Our target was a cupin domain-containing protein from Salinicoccus, possibly one domain of a longer chain. Cupins are known for a compact barrel built from beta strands.

Target sequence: MKIYSFKKSEGEKISDFNSNFSLSKILRTKEMAQIGCFYLEENGVIGSHEASVPQILLVVSGEGSVQSSTTERVPIETGDAVFWEKGEEYETFSATGMTAIVIESPEIEPDEYMSLKRNI

The binder was a nanobody of 117 residues, and we began from this design.

Starting binder: QVQLVESGGGLVQSGDSLRLSCTASGRTDEINLMGWYRQAPGKRRELVADIDVGGRTTYADSVKGRFTISRDNTKDTVYLQMNSLKPEDTAVYYCNAKVWFGLGEYWGKGTQVTVSS

The two are predicted to dock like this:
Amino acid sequence: MKIYSFKKSEGEKISDFNSNFSLSKILRTKEMAQIGCFYLEENGVIGSHEASVPQILLVVSGEGSVQSSTTERVPIETGDAVFWEKGEEYETFSATGMTAIVIESPEIEPDEYMSLKRNI
Amino acid sequence: QVQLVESGGGLVQSGDSLRLSCTASGRTDEINLMGWYRQAPGKRRELVADIDVGGRTTYADSVKGRFTISRDNTKDTVYLQMNSLKPEDTAVYYCNAKVWFGLGEYWGKGTQVTVSS
Repeated sequence: MKIYSFKKSEGEKISDFNSNFSLSKILRTKEMAQIGCFYLEENGVIGSHEASVPQILLVVSGEGSVQSSTTERVPIETGDAVFWEKGEEYETFSATGMTAIVIESPEIEPDEYMSLKRNI
Repeated sequence: QVQLVESGGGLVQSGDSLRLSCTASGRTDEINLMGWYRQAPGKRRELVADIDVGGRTTYADSVKGRFTISRDNTKDTVYLQMNSLKPEDTAVYYCNAKVWFGLGEYWGKGTQVTVSS
């Protein structure tokens, strides 16, 4: 399990075309991808299961924690990206609620754009 | 949901080949991994091979070089080509399909493969 960052602090300030925003690049897909938005309420859980293909969970609001079968529970917050390879078992929990975008694809290369925060 | 139907099992001799097929029906657009498991009498069910939507494959060590999993790109069908069969390959072979985000796992009823000496 690997944790990356796409926080504003990792981003690039964009001023082209008289713009005023920051861009934090996340990933580029080269294979078919399935994308979902997960809304965890208070005490919400994505129950423990094995990743059938690589997947990445992007915390876009709130906070929570993740645990694989081989690791301690790790805190995650808005701007964190959690990457699991095929075959990893994992669980996601949020005591206070969390919104996440989850992307599944046969090929995900988070190192292309994002800085590794933790390797677990 | 998803239904899986296996075919191609049977009785063969050591050194023979068999080809298993599994056809998925129902909500097959949600499947991201299909594969084969087997269970011999008195043993636990074990992974034989799987193939994802991108064509990436995984094999059990005991079948590498002898078995090949493939997918028909126009149908929701996967195949297991089993070459150089051994008596220890005797088992019920089950088709398995997993859907995205861990939202479901489906099993076929199984097909018997028996390899005699």

Residues are numbered sequentially along each chain, so the binder's numbers are not those of an antibody scheme. Every structure and every binding outcome here was computed, not measured, so take each one as a prediction.

The site on the target combined strand residues (Q34, I35, G36, F38, H49, Q55, V102, I103, E104) with loop residues (E31, M32, S52, V53, K86, S105, P106). It offered a greasy patch around F38 and V102, a lysine at K86, and acids at E31, E104 and nearby E107. In the starting model, the binder's F101 in CDR3 covered the greasy patch, D50 in CDR2 formed a salt bridge with K86, and CDR1 sat near S52 and V53. The reference, at any moment, means the best design so far.

The first candidate was N32D/R56K. In the starting design, the binder's N32 in CDR1 hydrogen-bonded to target S52 and E104 and packed against V53. R56 in CDR2 formed a salt bridge with E107 and lay against P106. Judged against the reference, N32D/R56K was predicted to confer no real change in binding to the target, so the reference stood. The model did not settle on a reliable placement for this variant, so its contacts cannot explain the result. D32 would put a negative charge near target E104, while K56 would keep the positive one.

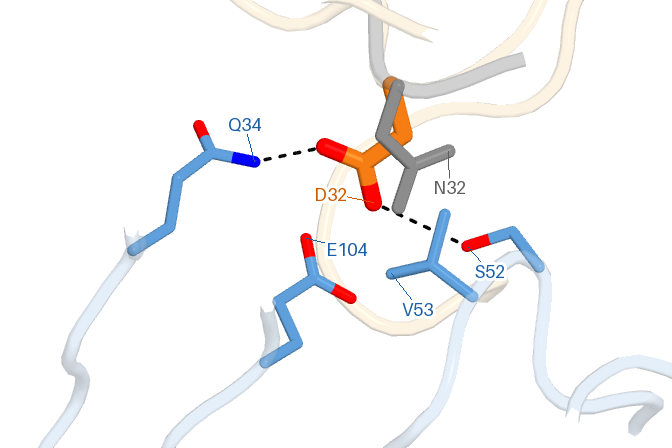
Close-up of N32D, with the old side chain gray, the new one orange, and target residues Q34, S52, V53 and E104 blue. Here and below, any dashes link polar atoms that lie close in one sampled model; the description keeps to bonds found in a majority of the models.

The second candidate was N32M/G54S/V99T. N32 had the contacts just described, G54 in CDR2 came only marginally near E31 and P106, and V99 in CDR3 grazed S52. The triple substitution likely made the binder a tighter one than the reference, by a plain margin, and it became the new reference. M32 now packed against target Q34 and E104, and S54 hydrogen-bonded to E31 and rested on P106. T99 still made only marginal contact. Elsewhere, W100 gained a hydrogen bond to Q34, and L103 reached F38. The new S54 contacts may have helped, but the three substitutions were never separated.

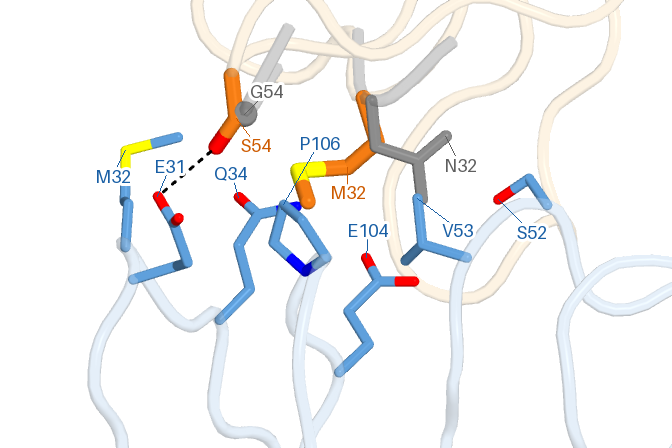
Close-up of N32M and G54S beside target residues E31, M32, Q34, S52, V53, E104 and P106.

Next came E30M/W100S/F101M. E30 in CDR1 was only marginally near Q34, while W100 packed on Q34 and hydrogen-bonded to it. F101 covered Q34, I35, G36, F38, V102, I103 and E104, and its backbone hydrogen-bonded to H49, Q55 and E104. Relative to the reference, E30M/W100S/F101M was likely neutral for binding the target, and the reference stayed. M101 still covered most of the patch but lost I103 and the backbone bonds to H49 and Q55. S100 kept its packing on Q34. Methionine is also greasy, which may be why the swap was tolerated in this setting.

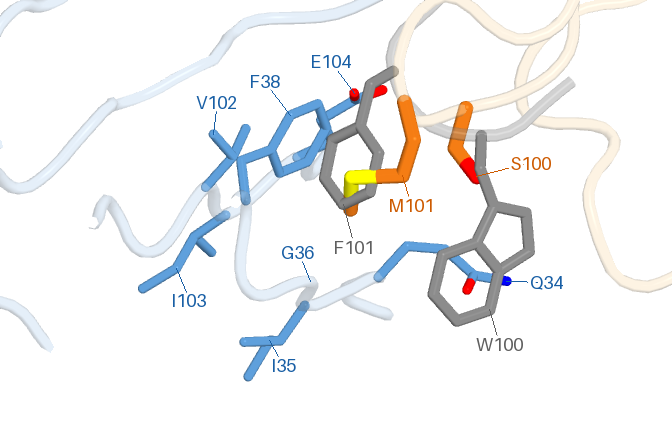
Close-up of W100S and F101M beside target residues Q34, I35, G36, F38, V102, I103 and E104.

The fourth candidate was M32A/T57P/L103A. The binder's M32 packed against Q34 and E104, T57 had no steady contact with the target, and L103 in CDR3 rested on F38 and H49. The predicted affinity of this variant, set against the reference, came out even, and the reference stayed. A32 was left only marginally near V53, and A103 lost its target contacts. W100 shifted its packing to V53 and E104, which may have offset part of the loss.

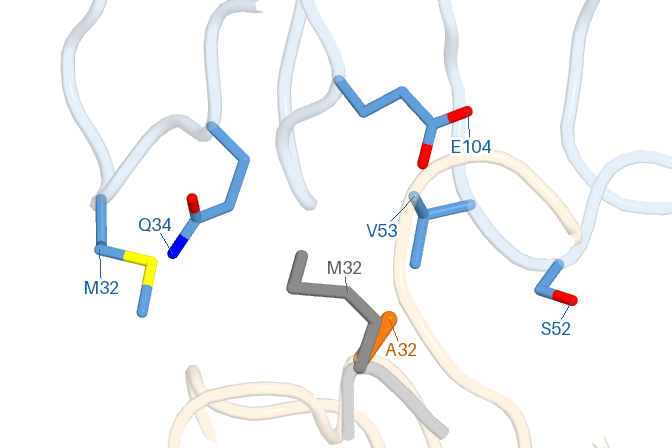
Close-up of M32A beside target residues M32, Q34, S52, V53 and E104.

Then we looked at R56Y/L103H. In the reference, R56 bridged to both E31 and E107 and packed on P106, while L103 lay against F38 and H49. This variant was predicted to bind the target far less strongly than the reference, which therefore stayed. No trustworthy placement emerged, so there are no new contacts to read. One possible factor is that tyrosine removes a positive charge facing two acids, though L103H changed at the same time.

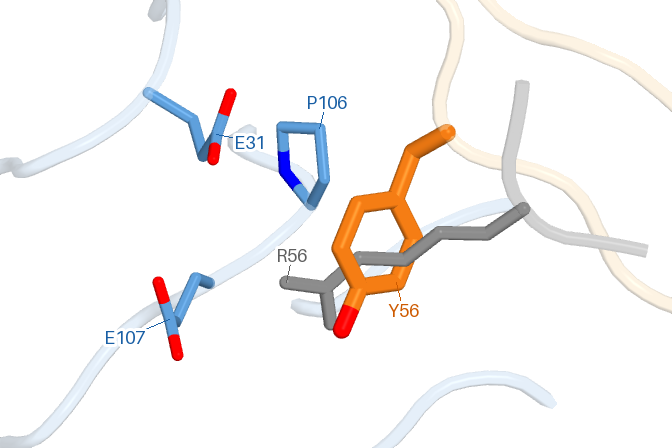
Close-up of R56Y beside target residues E31, P106 and E107.

The sixth candidate, R56K/T58D, also changed CDR2. R56 had those same salt bridges and its packing on P106, and T58 hydrogen-bonded to K86. Predicted binding after R56K/T58D was far better than that of the reference, and the pair was carried forward. K56 hydrogen-bonded to the backbone of P106, giving up the salt bridges, while D58 formed a salt bridge with K86. An acid opposite a lysine is a plausible source of the gain, although R56K came with it. The hydrogen bonds from S54 to E31 and from W100 to Q34 were lost.

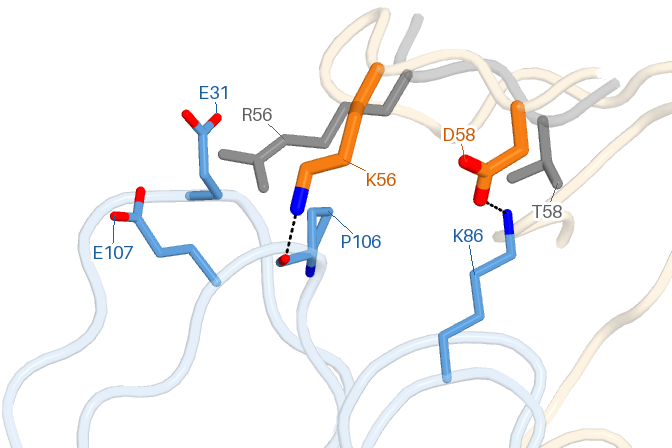
Close-up of R56K and T58D beside target residues E31, K86, P106 and E107.

The seventh candidate was D50A/D58L. In the reference, both aspartates formed salt bridges with K86. Judged against the reference, D50A/D58L was predicted to confer greatly diminished binding to the target, and the reference stayed. The variant had no dependable placement. Still, the two substitutions took away both negative charges facing K86, and that probably contributed. The pair does not tell us how much each aspartate matters alone.

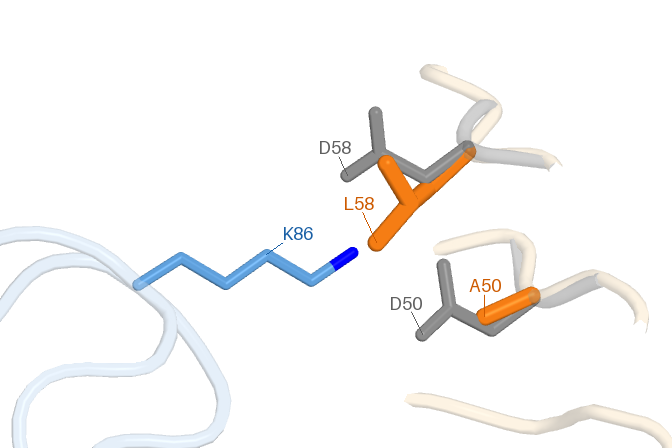
Close-up of D50A and D58L, with the variant laid onto the earlier design's pose, beside target residue K86.

Next was L33Y/F101E. L33 in CDR1 packed on S52 and K86, and F101 filled the greasy patch from Q34 to E104, now touching Q55 as well. L33Y/F101E likely made the binder a far looser one than the reference, and the reference stayed. The model offered no reliable pose. Glutamate would bring a charge into a greasy patch and close to the target's own E104, a likely cost, but L33Y may have added to it.

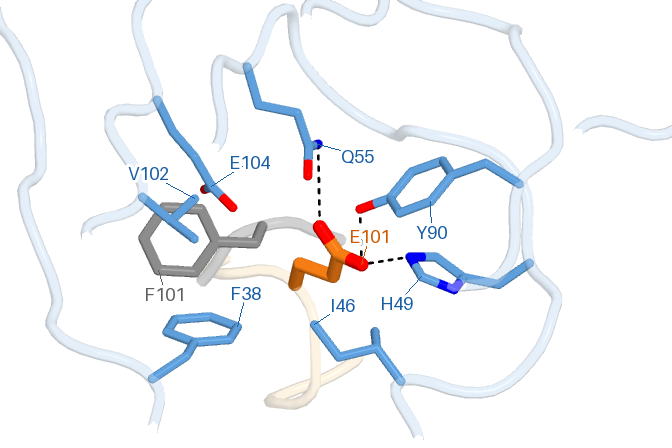
Close-up of F101E beside target residues F38, I46, H49, Q55, Y90, V102 and E104.

The ninth candidate was D29K/F101I/G102H. D29 in CDR1 was marginally near Q34, F101 had its broad patch contacts, and G102 in CDR3 sat close to H49, E50, S52, Q55 and E104 without firm packing. Relative to the reference, the triple substitution was likely strongly detrimental to binding the target, so the reference stayed. Again no dependable pose was found. Histidine adds bulk where glycine has no side chain, which is one possible reason among three changes.

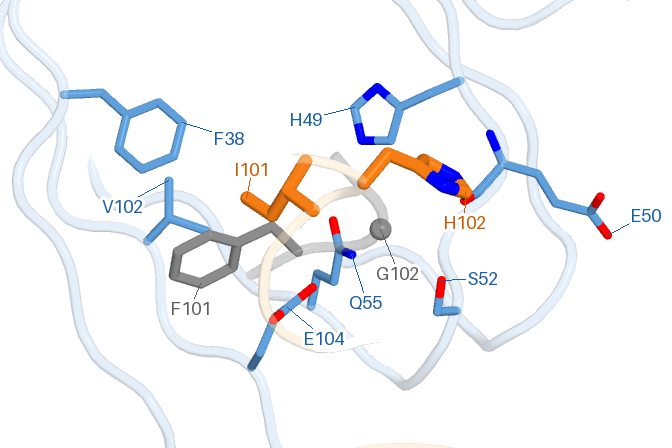
Close-up of F101I and G102H beside target residues F38, H49, E50, S52, Q55, V102 and E104.

We then had K98R/G102A. K98 in CDR3 packed on S52, and G102 sat in the close quarters just described. The predicted affinity of K98R/G102A, set against the reference, came out far behind, and the reference stayed. R98 still packed on S52, and A102 remained near H49, E50 and S52. Its neighbor F101, however, lost its packing on Q34 and I35 and its backbone bond to Q55. Even alanine's small bulk may have disturbed the loop, but K98R cannot be ruled out.

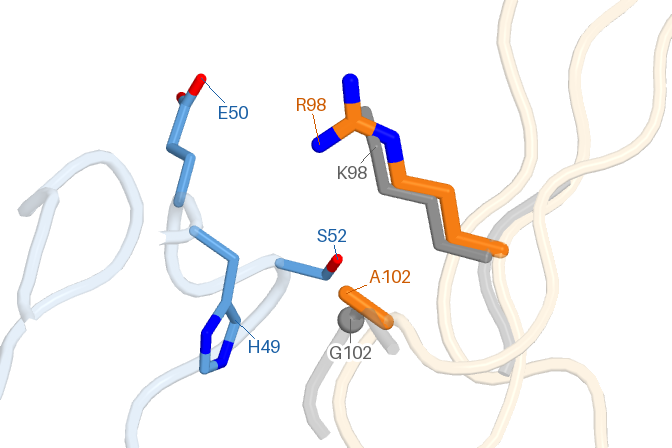
Close-up of K98R and G102A beside target residues H49, E50 and S52.

The eleventh candidate was K98H/E105D. K98 packed on S52, and E105 had no steady contact with the target. This variant was predicted to bind the target more strongly than the reference, by a plain margin, and it became the new reference. H98 kept the packing on S52 and added a hydrogen bond to it, a possible source of the gain. D105 still touched nothing steadily. The binder's M32 also gained packing on target M32 and S105, even as F101 lost its packing on Q34 and its backbone bonds to H49 and Q55.

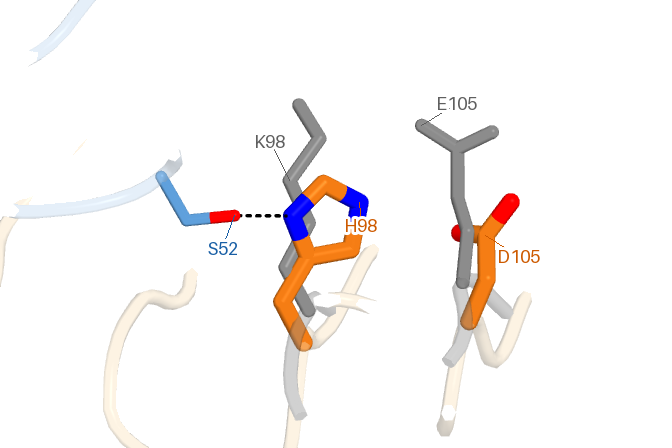
Close-up of K98H and E105D beside target residue S52.

L33F/D52R followed. L33 packed on S52 and K86, and D52 in CDR2 packed on P106. Predicted binding after L33F/D52R was far worse than that of the reference, which stayed. F33 packed on V53 instead, losing S52 and K86. R52 gained salt bridges with E31 and E107 and kept P106. On paper those are attractive contacts, and they do not explain the drop. The lost L33 packing may be part of it.

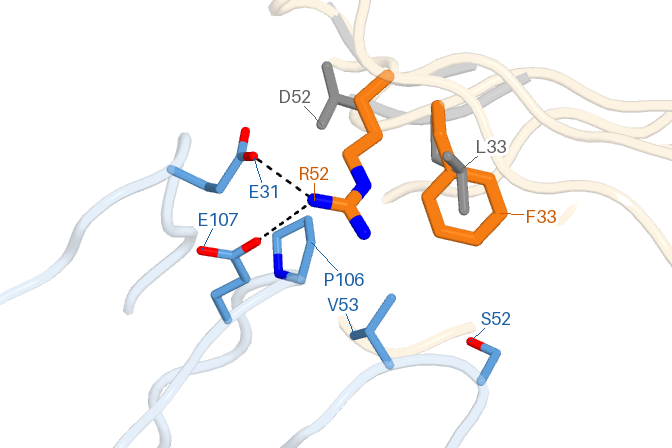
Close-up of L33F and D52R, with the old binder laid onto the new pose, beside target residues E31, S52, V53, P106 and E107.

The next candidate was M32A/F101E. By now the binder's M32 packed on target M32, Q34, V53, E104, S105 and P106, and F101 covered I35, G36, F38, V102, I103 and E104. Judged against the reference, M32A/F101E was predicted to confer greatly diminished binding to the target, and the reference stayed. The pose was not reliable. As before, a charged side chain suits a greasy patch poorly, though M32A was changed alongside it.

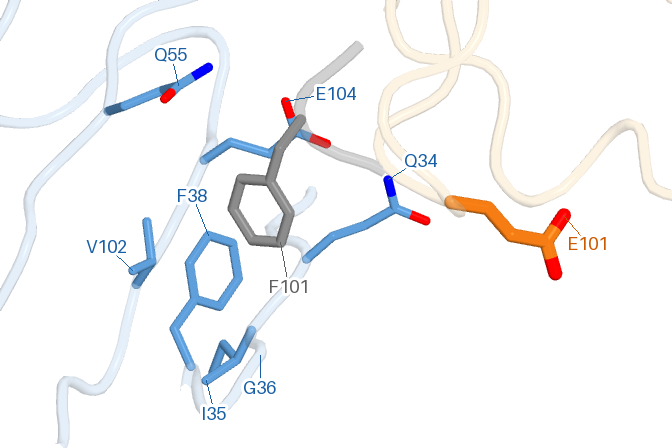
Close-up of F101E, with the variant laid onto the earlier design's pose, beside target residues Q34, I35, G36, F38, Q55, V102 and E104.

Then came E30D/M32A/S54A. The backbone of E30 hydrogen-bonded to Q34, M32 had its wide packing, and S54 packed on E31 and P106. The triple substitution likely made the binder a far looser one than the reference, and the reference stayed. D30 lost its steady contact, and A32 was only marginally near V53, while A54 kept the packing of S54. Alanine is too short to replace methionine's reach. M32A had been part of an even result earlier, but there M32 had fewer contacts to lose.

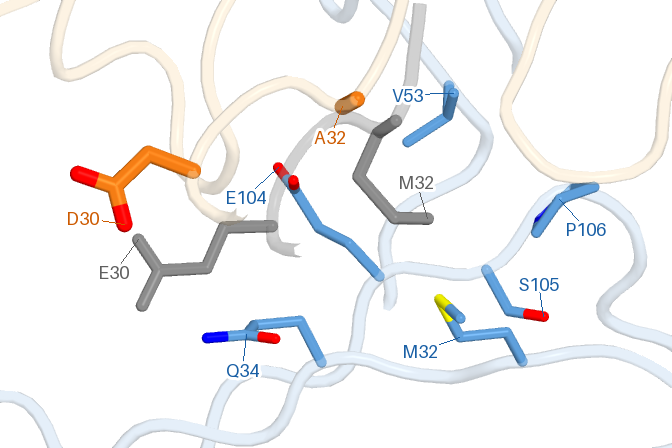
Close-up of E30D and M32A beside target residues M32, Q34, V53, E104, S105 and P106.

The fifteenth candidate was M32P/S54A/H98K. M32 and S54 had the contacts just described, and H98 packed on S52 and hydrogen-bonded to it. Relative to the reference, M32P/S54A/H98K was likely strongly detrimental to binding the target, and the reference stayed. P32 packed only on V53, A54 held on to E31 and P106, and K98 kept the packing on S52 but not the hydrogen bond. The smaller proline surface at 32 is a likely contributor, shared with H98K.

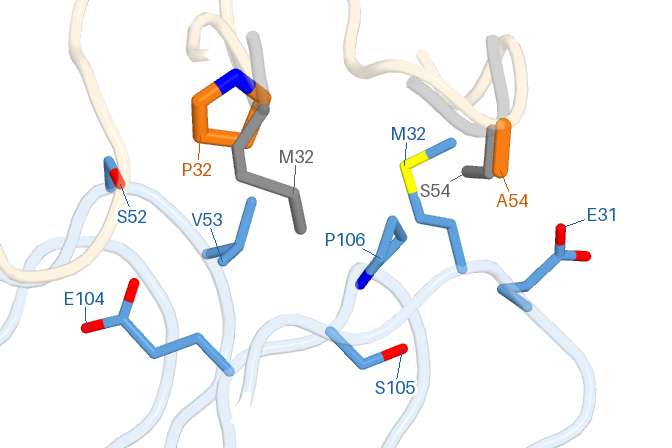
Close-up of M32P and S54A beside target residues E31, M32, S52, V53, E104, S105 and P106.

M32P/D58T was next. M32 still had its six packing partners, and D58 its salt bridge with K86. The predicted affinity of M32P/D58T, set against the reference, came out far behind, and the reference stayed. The model gave no placement we could trust. Threonine has no charge to pair with K86, a probable cost on top of whatever M32P did.

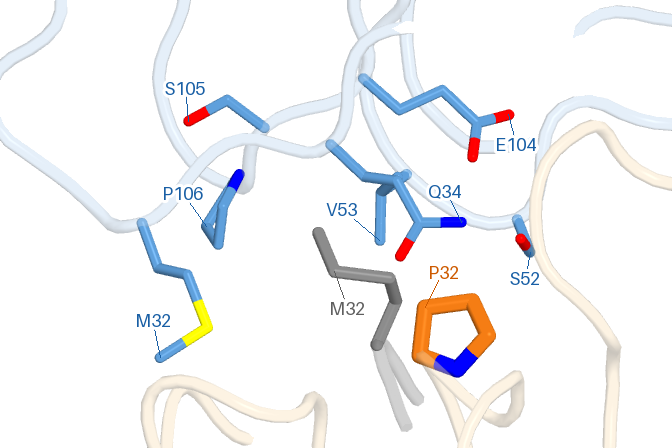
Close-up of M32P beside target residues M32, Q34, S52, V53, E104, S105 and P106.

The seventeenth candidate was D52Y/F101L/G102Y. D52 packed on P106, F101 covered its greasy patch with a backbone bond to E104, and G102 was marginally near S52. This variant was predicted to bind the target far less strongly than the reference, which stayed. Y52 packed on V53 and P106, and Y102 on F38, I46 and H49. L101 kept much of the patch but lost I103 and the backbone bond to E104. The added packing did not translate into better predicted binding. Bulk at 102 may have cost more than it gave.

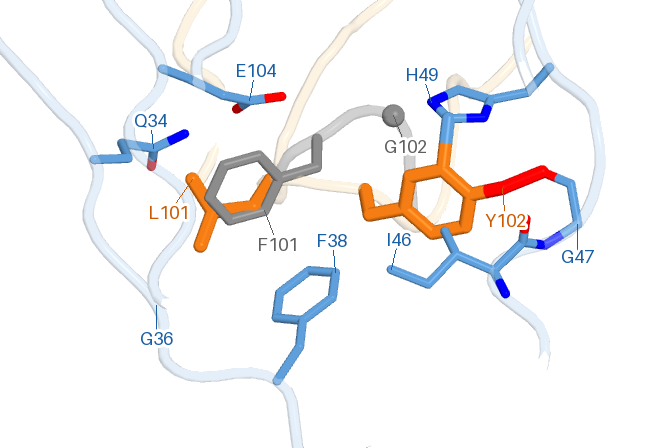
Close-up of F101L and G102Y beside target residues Q34, G36, F38, I46, G47, H49 and E104.

Then we had E30P/G102F. The backbone of E30 hydrogen-bonded to Q34, and G102 was again only near S52. Predicted binding after E30P/G102F was far worse than that of the reference, which stayed. P30 lost the backbone bond, and F102 packed on F38, I46 and H49. Meanwhile L33 lost K86, S54 lost P106 and F101 lost I103. A large ring at 102 may have displaced these neighbors, but E30P is an equally open explanation.

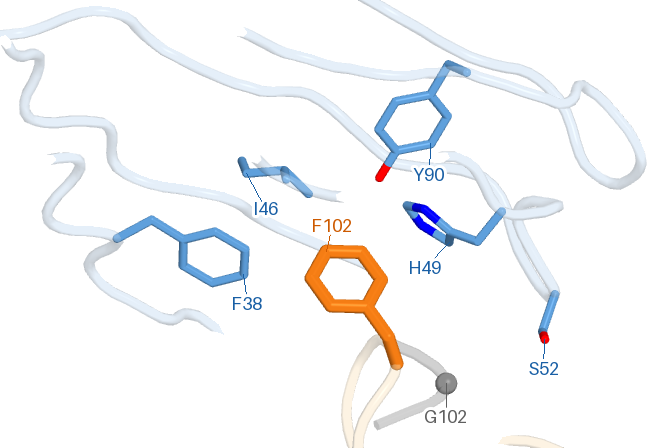
Close-up of G102F beside target residues F38, I46, H49, S52 and Y90.

The nineteenth candidate was M32P/H98K. M32 had its broad packing, and H98 its packing and hydrogen bond on S52. Judged against the reference, M32P/H98K was predicted to confer greatly diminished binding to the target, and the reference stayed. P32 was only marginally near S52 and V53, and K98 packed on S52 without the hydrogen bond. W100 picked up V53 and E104, which evidently did not compensate. Lost methionine surface is again a reasonable inference, shared with H98K.

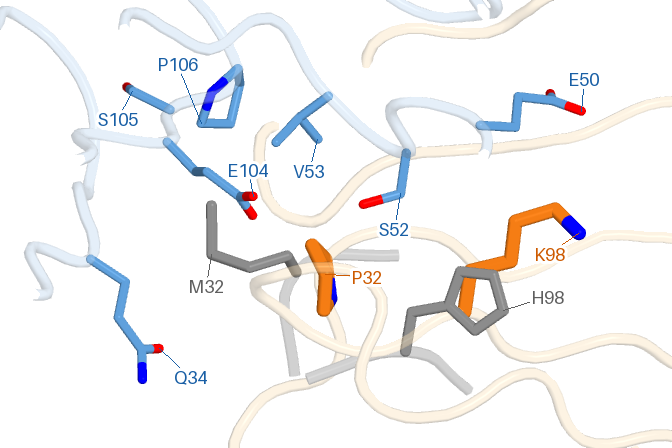
Close-up of M32P and H98K beside target residues Q34, E50, S52, V53, E104, S105 and P106.

That was the last candidate, and the best design overall was the reference set by K98H/E105D. It carries N32M, G54S, V99T, R56K, T58D, K98H and E105D, and its predicted binding is far better than the start's.

Final binder: QVQLVESGGGLVQSGDSLRLSCTASGRTDEIMLMGWYRQAPGKRRELVADIDVSGKTDYADSVKGRFTISRDNTKDTVYLQMNSLKPEDTAVYYCNAHTWFGLGDYWGKGTQVTVSS

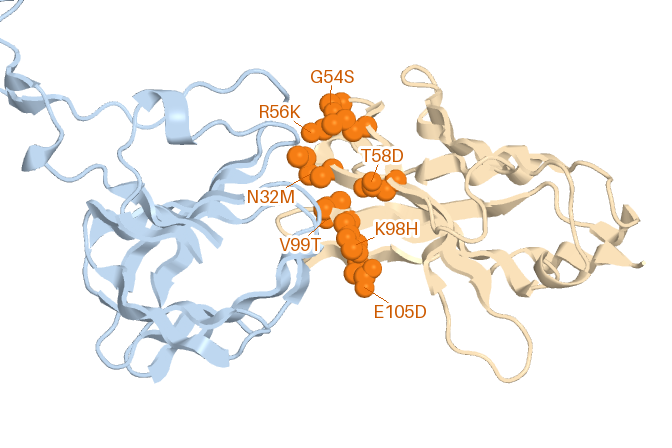
The whole final complex, with the target pale blue, the binder pale orange, and the side chains that differ from the start shown as orange spheres.

So what does this target want from a binder, as far as the predictions go? They favor acids facing K86: aspartate at 50 and at 58. Both variants that removed D58 fell far behind, though each carried another change.

They favor a large greasy side chain at 101, over F38 and V102. Phenylalanine is the safest choice. Methionine held even in one early combination, isoleucine and leucine appeared only in losing ones, and glutamate lost ground both times.

At 32, methionine suits the mixed surface from target M32 to P106. Proline did poorly in all three of its combinations. Alanine was even once, then poor twice after M32 had gained contacts. At 33, leucine is worth keeping, since both aromatic replacements came in losing combinations.

Position 98 seems to want histidine, which can both pack on S52 and hydrogen-bond to it. At 56, lysine looks acceptable beside P106 and the nearby acids, while tyrosine appeared only in a losing pair. At 54, serine arrived with a gain, but its own share is unknown.

Finally, the predictions favor leaving glycine at 102. Alanine, histidine, tyrosine and phenylalanine all appeared in much weaker variants, never alone, so the warning is consistent but not proven. And new contacts are no guarantee: R52 gained two salt bridges and Y102 gained fresh packing, yet both variants fell far behind.